Researcher: The target is the calcium-dependent cell adhesion molecule 1 membrane-binding domain-containing protein from Xenorhabdus, possibly one domain of it.
Target sequence: MDKRGRIMFAYVSSDVNETLGEPANYLLMDKESKSIDFSCILGLGVDLDLNFHTKSFIYHADGKQKIDFIDDEITELNVENTSKVFISENNASFIITERFRNVTFDKSGLYQIKIYLYGGMLEDKNSIDEIIDEKDVCFYVEEFREEYSYDE
Starting binder, the first reference: KNFKREKFLFEFYFKGKEYESWKAKDENGDEYLAAYEKFKDGSLTLVYDIPAKKISNPLDYLRHLRDALN

Predicted starting complex, target first:
């Protein structure tokens, strides 16, 4: 079956204020709040006539903990959330930056984001979403530790 | 029709040409999505526009750009 769309790559970044932050293999949580601000950067390639959306789920790798977060829907492509836009007769490709703010992890360890690309031609009231592609992004979470500095 | 470009949205490539997409307003304050061809000297020429309210999702705008600029 020909793939009508794909997640070309995905990674996390601690550079939450950058549209295209640098890839990270670990994130540091605040010692007291156990929270992290971070981004997930997605490369997407889709059939231009395909309706699509993505959903992300974050889990601890042991499978026992799902991490809750606020899911903000992107309603406009702009410089804050989109890069490298390419359009051809049949396809579009672009990089999406999804930001996660104040996400609480509770413990150090290995986590993963499961990203699903959903699509389907919704011609009527049947809104059954079809999974077109999926990708997992793994990263470690660790406590940020400040060292004492004595001026005396 | 003179647009006031208010918000840069994205640069895109189509069939070997470079373009910029903007949110813009006409003289009545009505909001449009406007696309400009970008030339080597840095000049921009309006090549497409559509009232922003006619675009319901981001991919729909890209489809309009493909169809209009083809």
């Amino acid at each position: 079956m020909d793939k009508r769309g794909r997640i070309m790559f995905a990674y996390v970044s601690s550079d939450v204020n950058e549209t295209l932050g640098e890839p990270a293999n670990y994130l540091l949580m605040d010692k007291e709040s156990k929270s992290i601000d971070f981004s997930c950067i997605l490369g997407l390639g889709v059939d231009l006539d395909l309706n699509f959306h993505t959903k992300s789920f974050i889990y601890h790798a042991d499978g026992k903990q799902k991490i809750d977060f606020i899911d903000d829907e992107i309603t406009e492509l702009n410089v804050e959330n989109t890069s490298k836009v390419f359009i051809s007769e049949n396809n579009a490709s672009f990089i999406i930056t999804e930001r996660f703010r104040n996400v609480t992890f509770d413990k150090s360890g290995l986590y993963q984001i499961k990203i699903y690309l959903y699509g389907g031609m919704l011609e009527d009231k049947n809104s059954i979403d079809e999974i077109i592609d999926e990708k997992d992004v793994c990263f470690y979470v660790e406590e940020f530790r400040e060292e004492y500095s004595y001026d005396e | 029709k003179n647009f006031k470009r208010e918000k840069f949205l994205f640069e895109f490539y189509f069939k070997g040409k470079e373009y910029e997409s903007w949110k813009a307003k006409d003289e009545n304050g009505d909001e449009y999505l406007a696309a400009y061809e970008k030339f080597k000297d840095g000049s921009l020429t309006l090549v497409y526009d559509i009232p922003a309210k006619k675009i319901s999702n981001p991919l729909d705008y890209l489809r309009h750009l493909r169809d209009a600029l083809n």
Every structure and ranking discussed here is a prediction model's view of the interface, not a laboratory result. The first step pairs L9E with E11K, both on the binder's first strand. What do the old residues touch, and how does the pair fare?

Modeller: Leu9 packs against the target's Glu76 and Asn78 and pairs backbone to backbone with Val79, while Glu11 only grazes Val85. The double mutant ranks lower, so the reference stays. The model gives no reliable placement for either new side chain. One likely problem is that Glu9 would bring negative charge near Glu76, but the two mutations aren't separated.

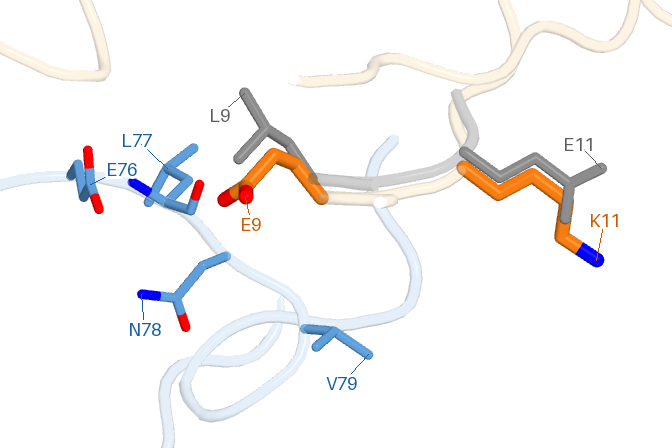
L9E and E11K near target residues Glu76, Leu77, Asn78 and Val79; old side chains are gray, new ones orange and target residues blue. Dashes in these pictures mark polar contacts in a single prediction; the description keeps to bonds found in a majority of the models.

Researcher: Next come two helix mutations, L62N and R66E. What is at stake there?

Modeller: Leu62 packs on Leu77, Ile87 and Phe94. Arg66 lies over Leu48, Ile87 and Glu89, forms a salt bridge with Asp49, and its side chain hydrogen-bonds to the backbone of Glu89. With both changed, predicted affinity falls far below the reference, which is kept. The new contacts can't be read with confidence. Probably a polar Asn62 suits the nonpolar patch poorly, and Glu66 puts a negative charge where a positive one faced Asp49.

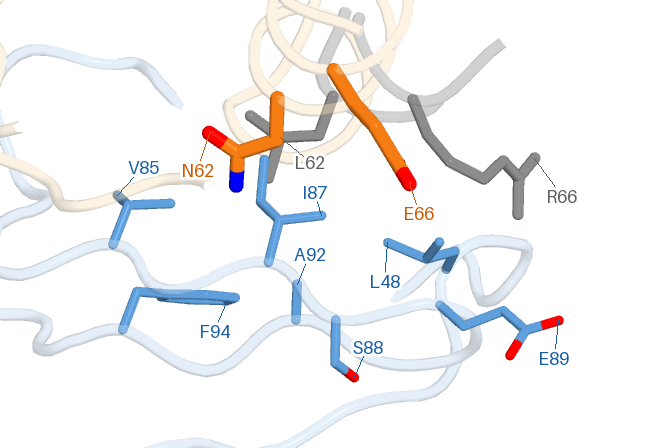
L62N and R66E beside target residues Leu48, Val85, Ile87, Glu89 and Phe94.

Researcher: What about F12Y on the first strand together with R66Y on the helix?

Modeller: Phe12 packs on Val85 and Ile87, and Arg66 has the contacts just described. This pair is far inferior by the score and is dropped. Neither tyrosine is placed reliably. Tyr66 has no positive charge to offer Asp49, a plausible part of the loss, though F12Y may contribute too.

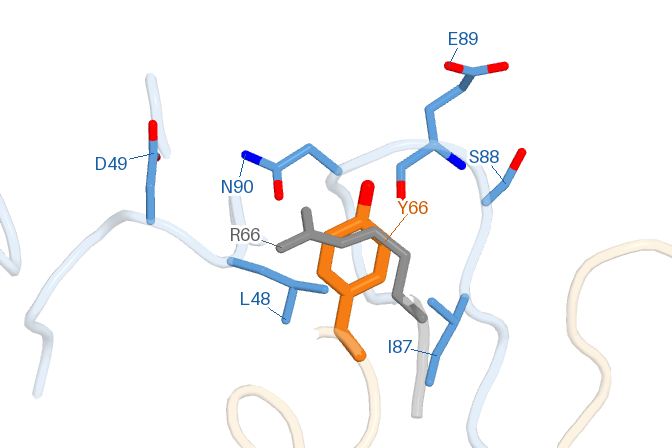
R66Y facing target residues Leu48, Asp49, Ile87 and Glu89.

Researcher: The following step makes two lysines on the helix, R63K and L65K. What did the originals do?

Modeller: Arg63 reaches into the target's 48–51 loop: its side chain hydrogen-bonds to the backbone of Leu48 and Leu50 and to Asn51, and it packs on Leu48. Leu65 packs on Ile87. The double mutant ranks far lower, leaving the reference unchanged. No dependable contacts emerge for the lysines. A charged Lys65 is likely a poor partner for Ile87, and lysine has fewer hydrogen-bonding groups than arginine, but the shares can't be divided.

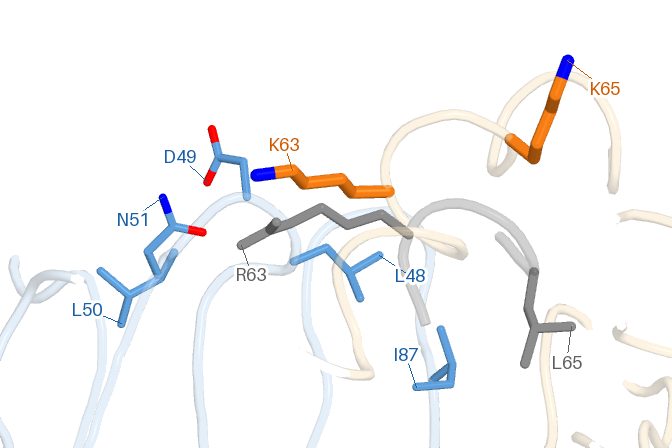
R63K and L65K near target residues Leu48, Leu50, Asn51 and Ile87.

Researcher: Back on the first strand, F10V and F14Y come together. Does this stretch tolerate them?

Modeller: Phe10 packs on Leu77 and Val85; Phe14 packs on Ile87 and Ser88. Predicted affinity is lower with the pair, so it isn't carried forward. The model doesn't settle on a pose for either replacement. Valine offers less nonpolar surface than phenylalanine, and tyrosine adds a polar group; either could account for the drop.

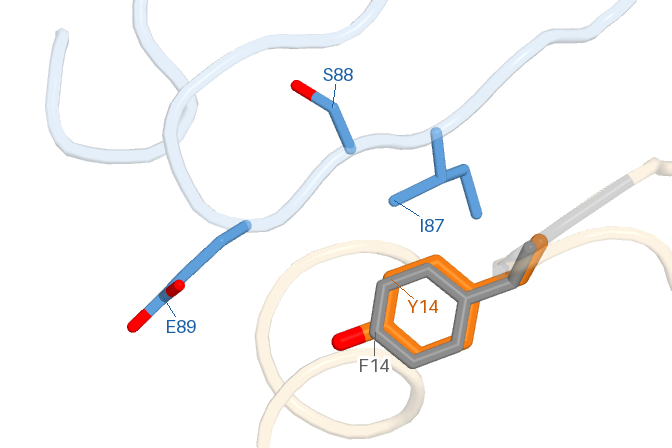
F14Y against target residues Ile87, Ser88 and Glu89.

Researcher: Now E11D, a shorter acid on the strand, with R63A on the helix.

Modeller: Glu11 merely brushes Val85, whereas Arg63 holds its hydrogen bonds to Leu48, Leu50 and Asn51. The combination is inferior by the score, and the reference remains. Its new contacts are uncertain. Alanine can't make arginine's side-chain hydrogen bonds, which probably matters, although E11D is present as well.

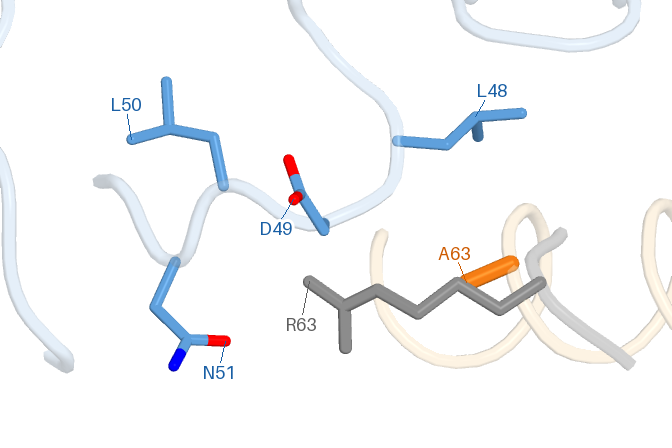
R63A at the target loop formed by Leu48, Asp49, Leu50 and Asn51.

Researcher: Next is K38V on the third strand, plus L62Y on the helix.

Modeller: Lys38 has no steady target contact, and Leu62 packs on Leu77, Ile87 and Phe94. The pair ranks higher and becomes the reference. Val38 still touches nothing steadily. Tyr62 packs on Val85, Ile87 and Phe94 and hydrogen-bonds to Thr82, while Lys23 gains a salt bridge with Glu80. Tyrosine's mix of aromatic and polar character may suit this edge, but K38V could also contribute indirectly.

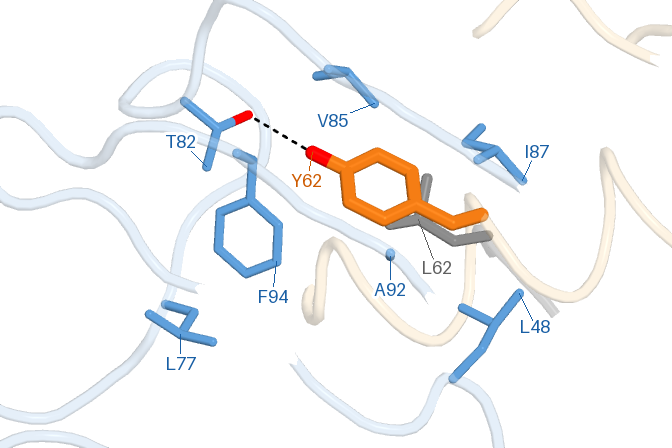
L62Y among target residues Thr82, Val85, Ile87 and Phe94.

Researcher: On that reference, N57I and P58L alter the loop and the start of the helix. What changes?

Modeller: Asn57 skims Asn51, Leu77, Val79 and Met121; Pro58 packs on Leu77, Asn78, Val79 and Thr82. Together the mutations send predicted affinity far down, and they are discarded. Ile57 now packs on Met121, and Leu58 keeps Leu77, Val79 and Thr82. However, Lys23 no longer packs on Glu80 and Tyr62 loses its hydrogen bond to Thr82. Those losses may weigh more than the added nonpolar contact.

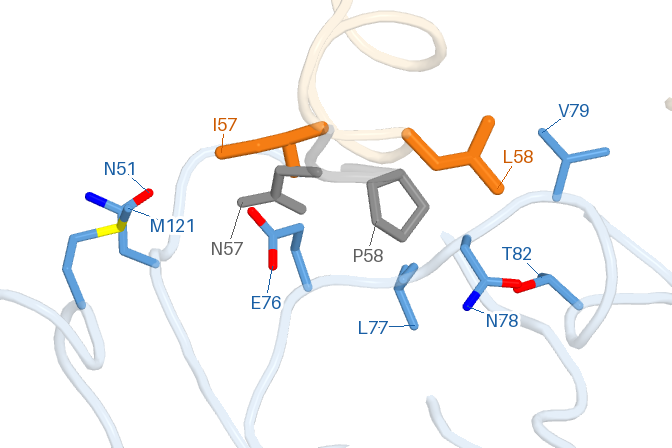
N57I and P58L near target residues Leu77, Val79, Thr82 and Met121.

Researcher: P58L appears again, this time with E37Q on the third strand. Same reference?

Modeller: Yes. Glu37 has no steady target contact, and Pro58 packs as before. This version ranks far lower, so the reference holds. Gln37 remains clear of the target. Leu58 swaps its Asn78 contact for Phe94, and Tyr62 adds Ala92. The contacts look no poorer overall, so they don't explain the result.

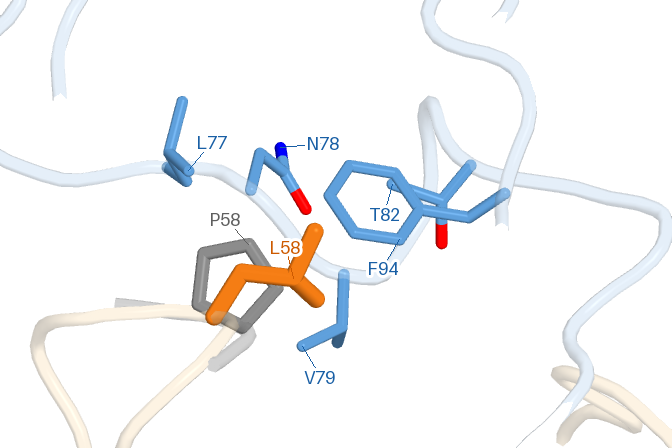
P58L over target residues Leu77, Asn78, Val79, Thr82 and Phe94.

Researcher: Then L59V and Y62L, both on the helix. The second restores the starting residue.

Modeller: Leu59 packs on Val46 and Phe94; Tyr62 packs on Val85, Ile87 and Phe94 and hydrogen-bonds to Thr82. Predicted affinity rises, and both mutations enter the reference. Val59 adds Phe52 to its contacts, and Leu62 retains all three packing partners without the hydrogen bond. Nonpolar packing may compensate for that bond, but the step doesn't show which mutation helps.

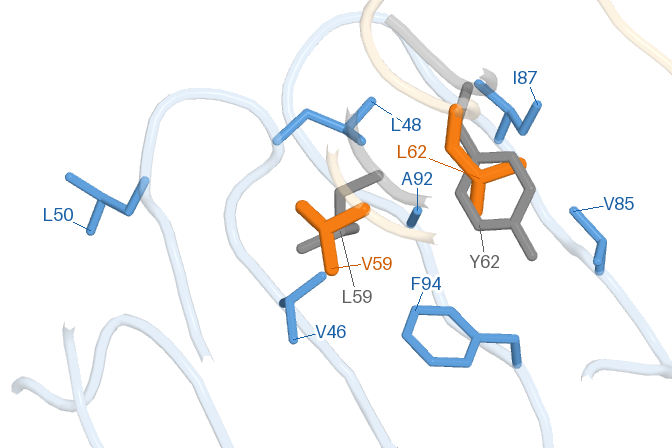
L59V and Y62L against target residues Val46, Val85, Ile87 and Phe94.

Researcher: What happens with F10L on the first strand and L33F on the third?

Modeller: Phe10 packs on Val85, and Leu33 just reaches Val79. The pair is far inferior by the score and goes no further. Leu10 shifts to Leu77 and Thr82, Phe33 has no steady contact, and Lys23 loses its salt bridge with Glu80. Losing the aromatic surface against Val85 is a likely cost, with L33F an unresolved second factor.

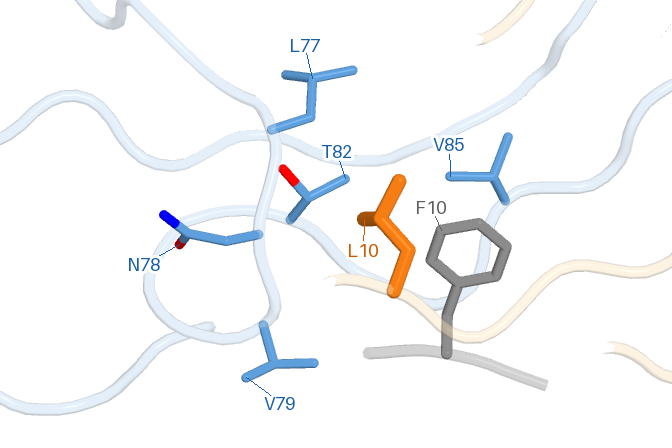
F10L near target residues Leu77, Thr82 and Val85.

Researcher: The next pair is K23N on the second strand and P58Y on the helix.

Modeller: Lys23 packs on Glu80 and forms a salt bridge with it. Pro58 packs on Leu77, Asn78, Thr82 and Phe94. With both replaced, the design ranks far lower, and the reference is retained. The model can't place the newcomers convincingly. Neutral Asn23 can't form the salt bridge to Glu80, a probable handicap; the effect of Tyr58 remains open.

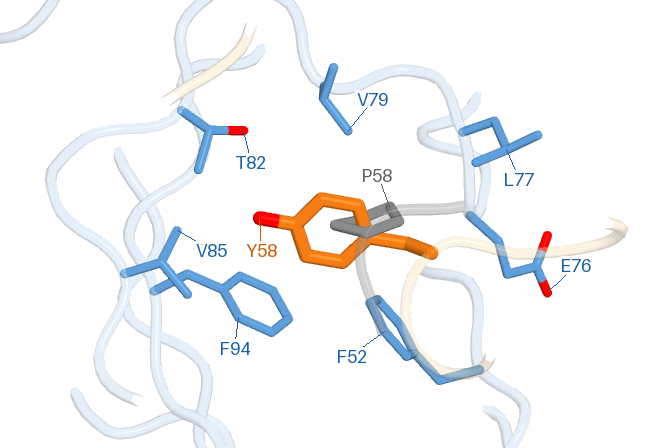
P58Y near target residues Leu77, Val79, Thr82 and Phe94.

Researcher: K23Q comes with R63M. Both remove a positive charge.

Modeller: They do: Lys23 bridges to Glu80, and Arg63 hydrogen-bonds to Leu48, Leu50 and Asn51. Predicted affinity is far lower, so neither is adopted. No trustworthy contacts are available for the replacements. Gln23 lacks the charge for Glu80 and Met63 lacks arginine's hydrogen-bonding groups, so both may hurt.

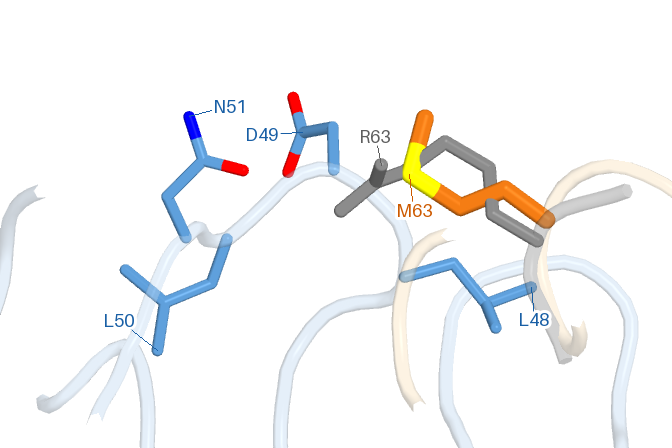
R63M at target residues Leu48, Asp49, Leu50 and Asn51.

Researcher: K1R at the binder's first residue joins P58L. How does position 58 behave now?

Modeller: Lys1 has no steady contact; Pro58 packs on Leu77, Asn78, Thr82 and Phe94. The pair is superior by the score and forms the new reference. Arg1 still doesn't engage the target. Leu58 keeps all four partners, adds Val79 and gains a backbone-to-backbone hydrogen bond with Leu77. Its nonpolar side chain fits this patch, yet P58L ranked far lower twice when Leu59 and Tyr62 were its neighbors. Its value may therefore depend on context.

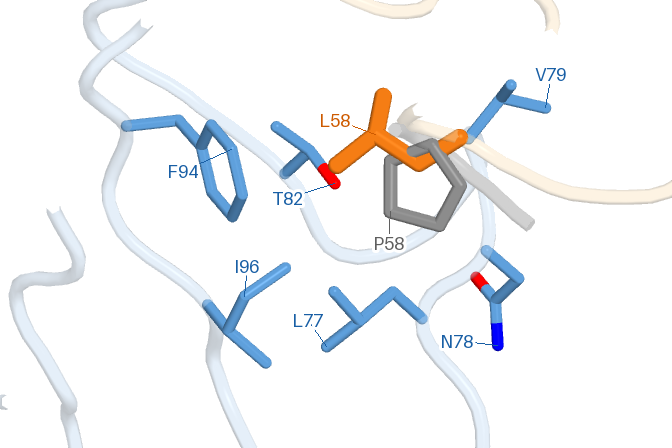
P58L packed near target residues Leu77, Asn78, Val79, Thr82 and Phe94.

Researcher: Now L58P restores proline, and V38K restores lysine on the third strand.

Modeller: Val38 touches nothing steadily, while Leu58 has the packing and backbone bond just gained. The double reversal ranks far lower, and the reference stands. Lys38 makes no steady contact. The binder's pose shifts, and Pro58 packs only on Thr75, Glu76 and Leu77. Reduced nonpolar contact at 58 is a reasonable suspect, though V38K isn't ruled out.

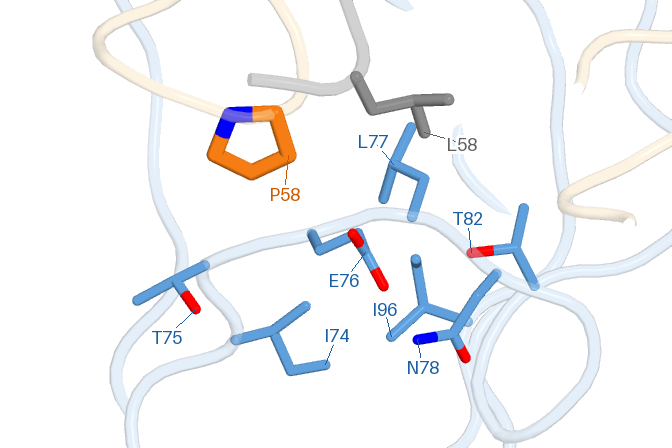
L58P near target residues Thr75, Glu76, Leu77, Asn78 and Thr82.

Researcher: What about K23F with L62A?

Modeller: Lys23 packs on and bridges to Glu80; Leu62 packs on Val85, Ile87 and Phe94. Predicted affinity drops far below the reference, which doesn't change. Phe23 still packs on Glu80 but has no charge to pair with it. Ala62 keeps Ile87 and Phe94 but loses Val85, as expected of a smaller side chain. Either loss could matter.

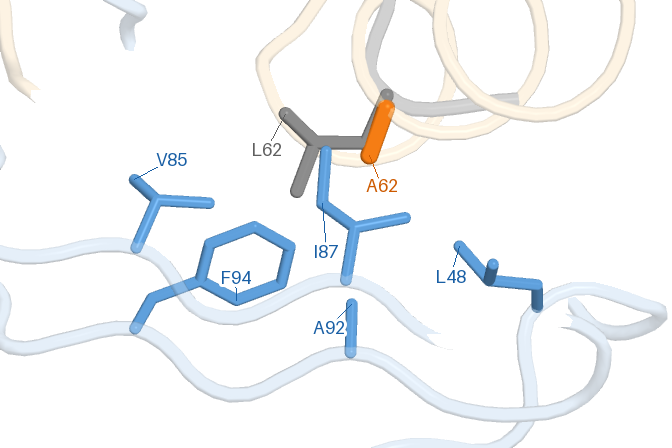
L62A beside target residues Val85, Ile87, Ala92 and Phe94.

Researcher: S21A on the second strand comes with V59L, which brings back the original helix residue.

Modeller: Ser21 has no steady contact, and Val59 packs on Leu48 and Phe94. This pair ranks higher and is carried forward. Ala21 stays out of contact, whereas Leu59 packs on Val46, Phe52, Leu77 and Phe94. The larger nonpolar side chain plausibly helps, with S21A the untested partner.

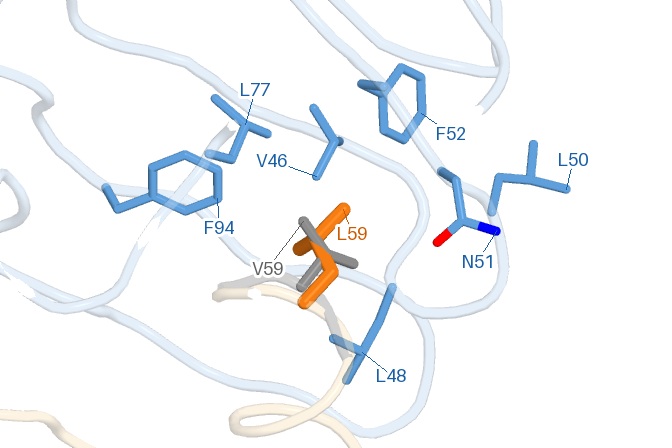
V59L reaching target residues Val46, Phe52, Leu77 and Phe94.

Researcher: Next, Y13F on the first strand and L58F on the helix.

Modeller: Tyr13 pairs through its backbone with Val85 and Ile87. Leu58 packs on Leu77, Asn78, Val79, Thr82 and Phe94 and has its backbone bond to Leu77. The mutant is inferior by the score, so the reference stays. Phe13 keeps both backbone bonds. Phe58 adds Val85 but loses the backbone bond, and Lys23 no longer packs on Glu80. The bulkier aromatic ring may fit less well here, but Y13F clouds the verdict.

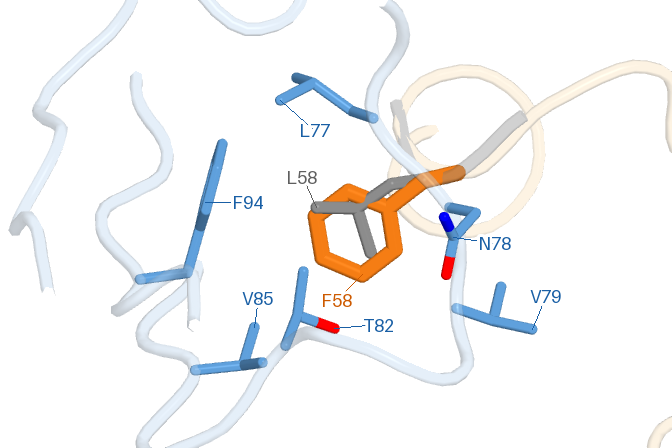
L58F among target residues Leu77, Val79, Thr82, Val85 and Phe94.

Researcher: And Y13F with L65Y?

Modeller: Tyr13 has the same two backbone bonds, and Leu65 packs on Ile87. Predicted affinity falls far below the reference, and the pair is rejected. Phe13 keeps only the bond to Ile87, Tyr65 scarcely meets Ile87, and Lys23 again stops packing on Glu80. Leucine's compact nonpolar side chain seems the better match for Ile87, though Y13F may share the blame.

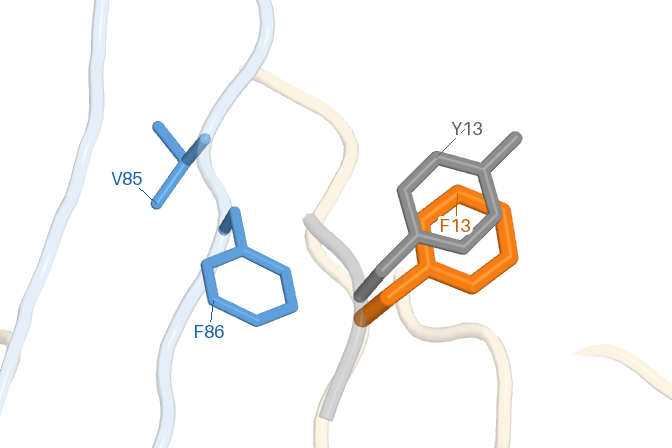
Y13F alongside target residues Val85 and Phe86.

Researcher: Which design is the overall best, and how does it differ from the start?

Modeller: It is the reference set by S21A and V59L, and it ranks far higher than the start. Positions 59 and 62 are leucine again, so the net changes are K1R, S21A, K38V and P58L. Only Leu58 among them has steady target contact.
Final binder: RNFKREKFLFEFYFKGKEYEAWKAKDENGDEYLAAYEVFKDGSLTLVYDIPAKKISNLLDYLRHLRDALN

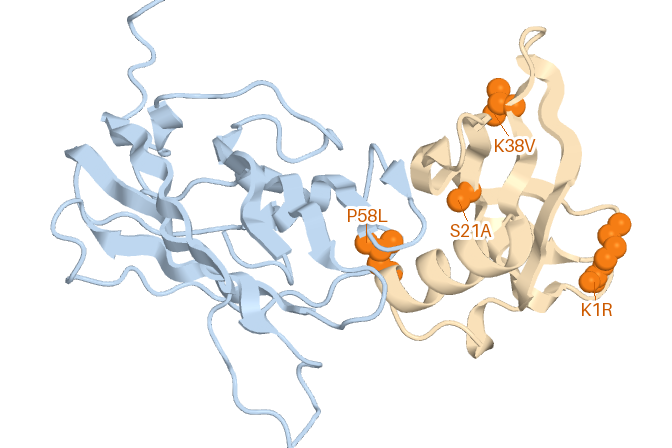
The whole final complex, with the target pale blue, the binder pale orange and side chains that differ from the start shown as orange spheres.

Researcher: What, then, does this target want from a binder?

Modeller: The predictions favor a nonpolar first strand, with Leu9 near Val79 and phenylalanines at 10, 12 and 14 along Val85 and Ile87. Every replacement tried at these positions ranks lower, always with a partner mutation.

On the helix, they favor leucine at 58, 59, 62 and 65 against the patch around Leu77, Ile87 and Phe94. Position 62 shows some latitude, since tyrosine also appears in a higher-ranking pair, but asparagine and alanine do not. Leu58 seems to depend on its neighbors, and proline or phenylalanine there ranks lower in the later background.

Charge matters at the rim. Lysine at 23 suits Glu80, arginine at 66 suits Asp49, and arginine at 63 suits the hydrogen-bonding groups of the 48–51 loop. All substitutes tried at these three positions sit in lower-ranking pairs. The things to avoid are acids near Glu76 or Asp49, polar or undersized side chains facing the nonpolar patch, and loss of those three positive residues. Because every step changes two residues, these are preferences, not isolated effects.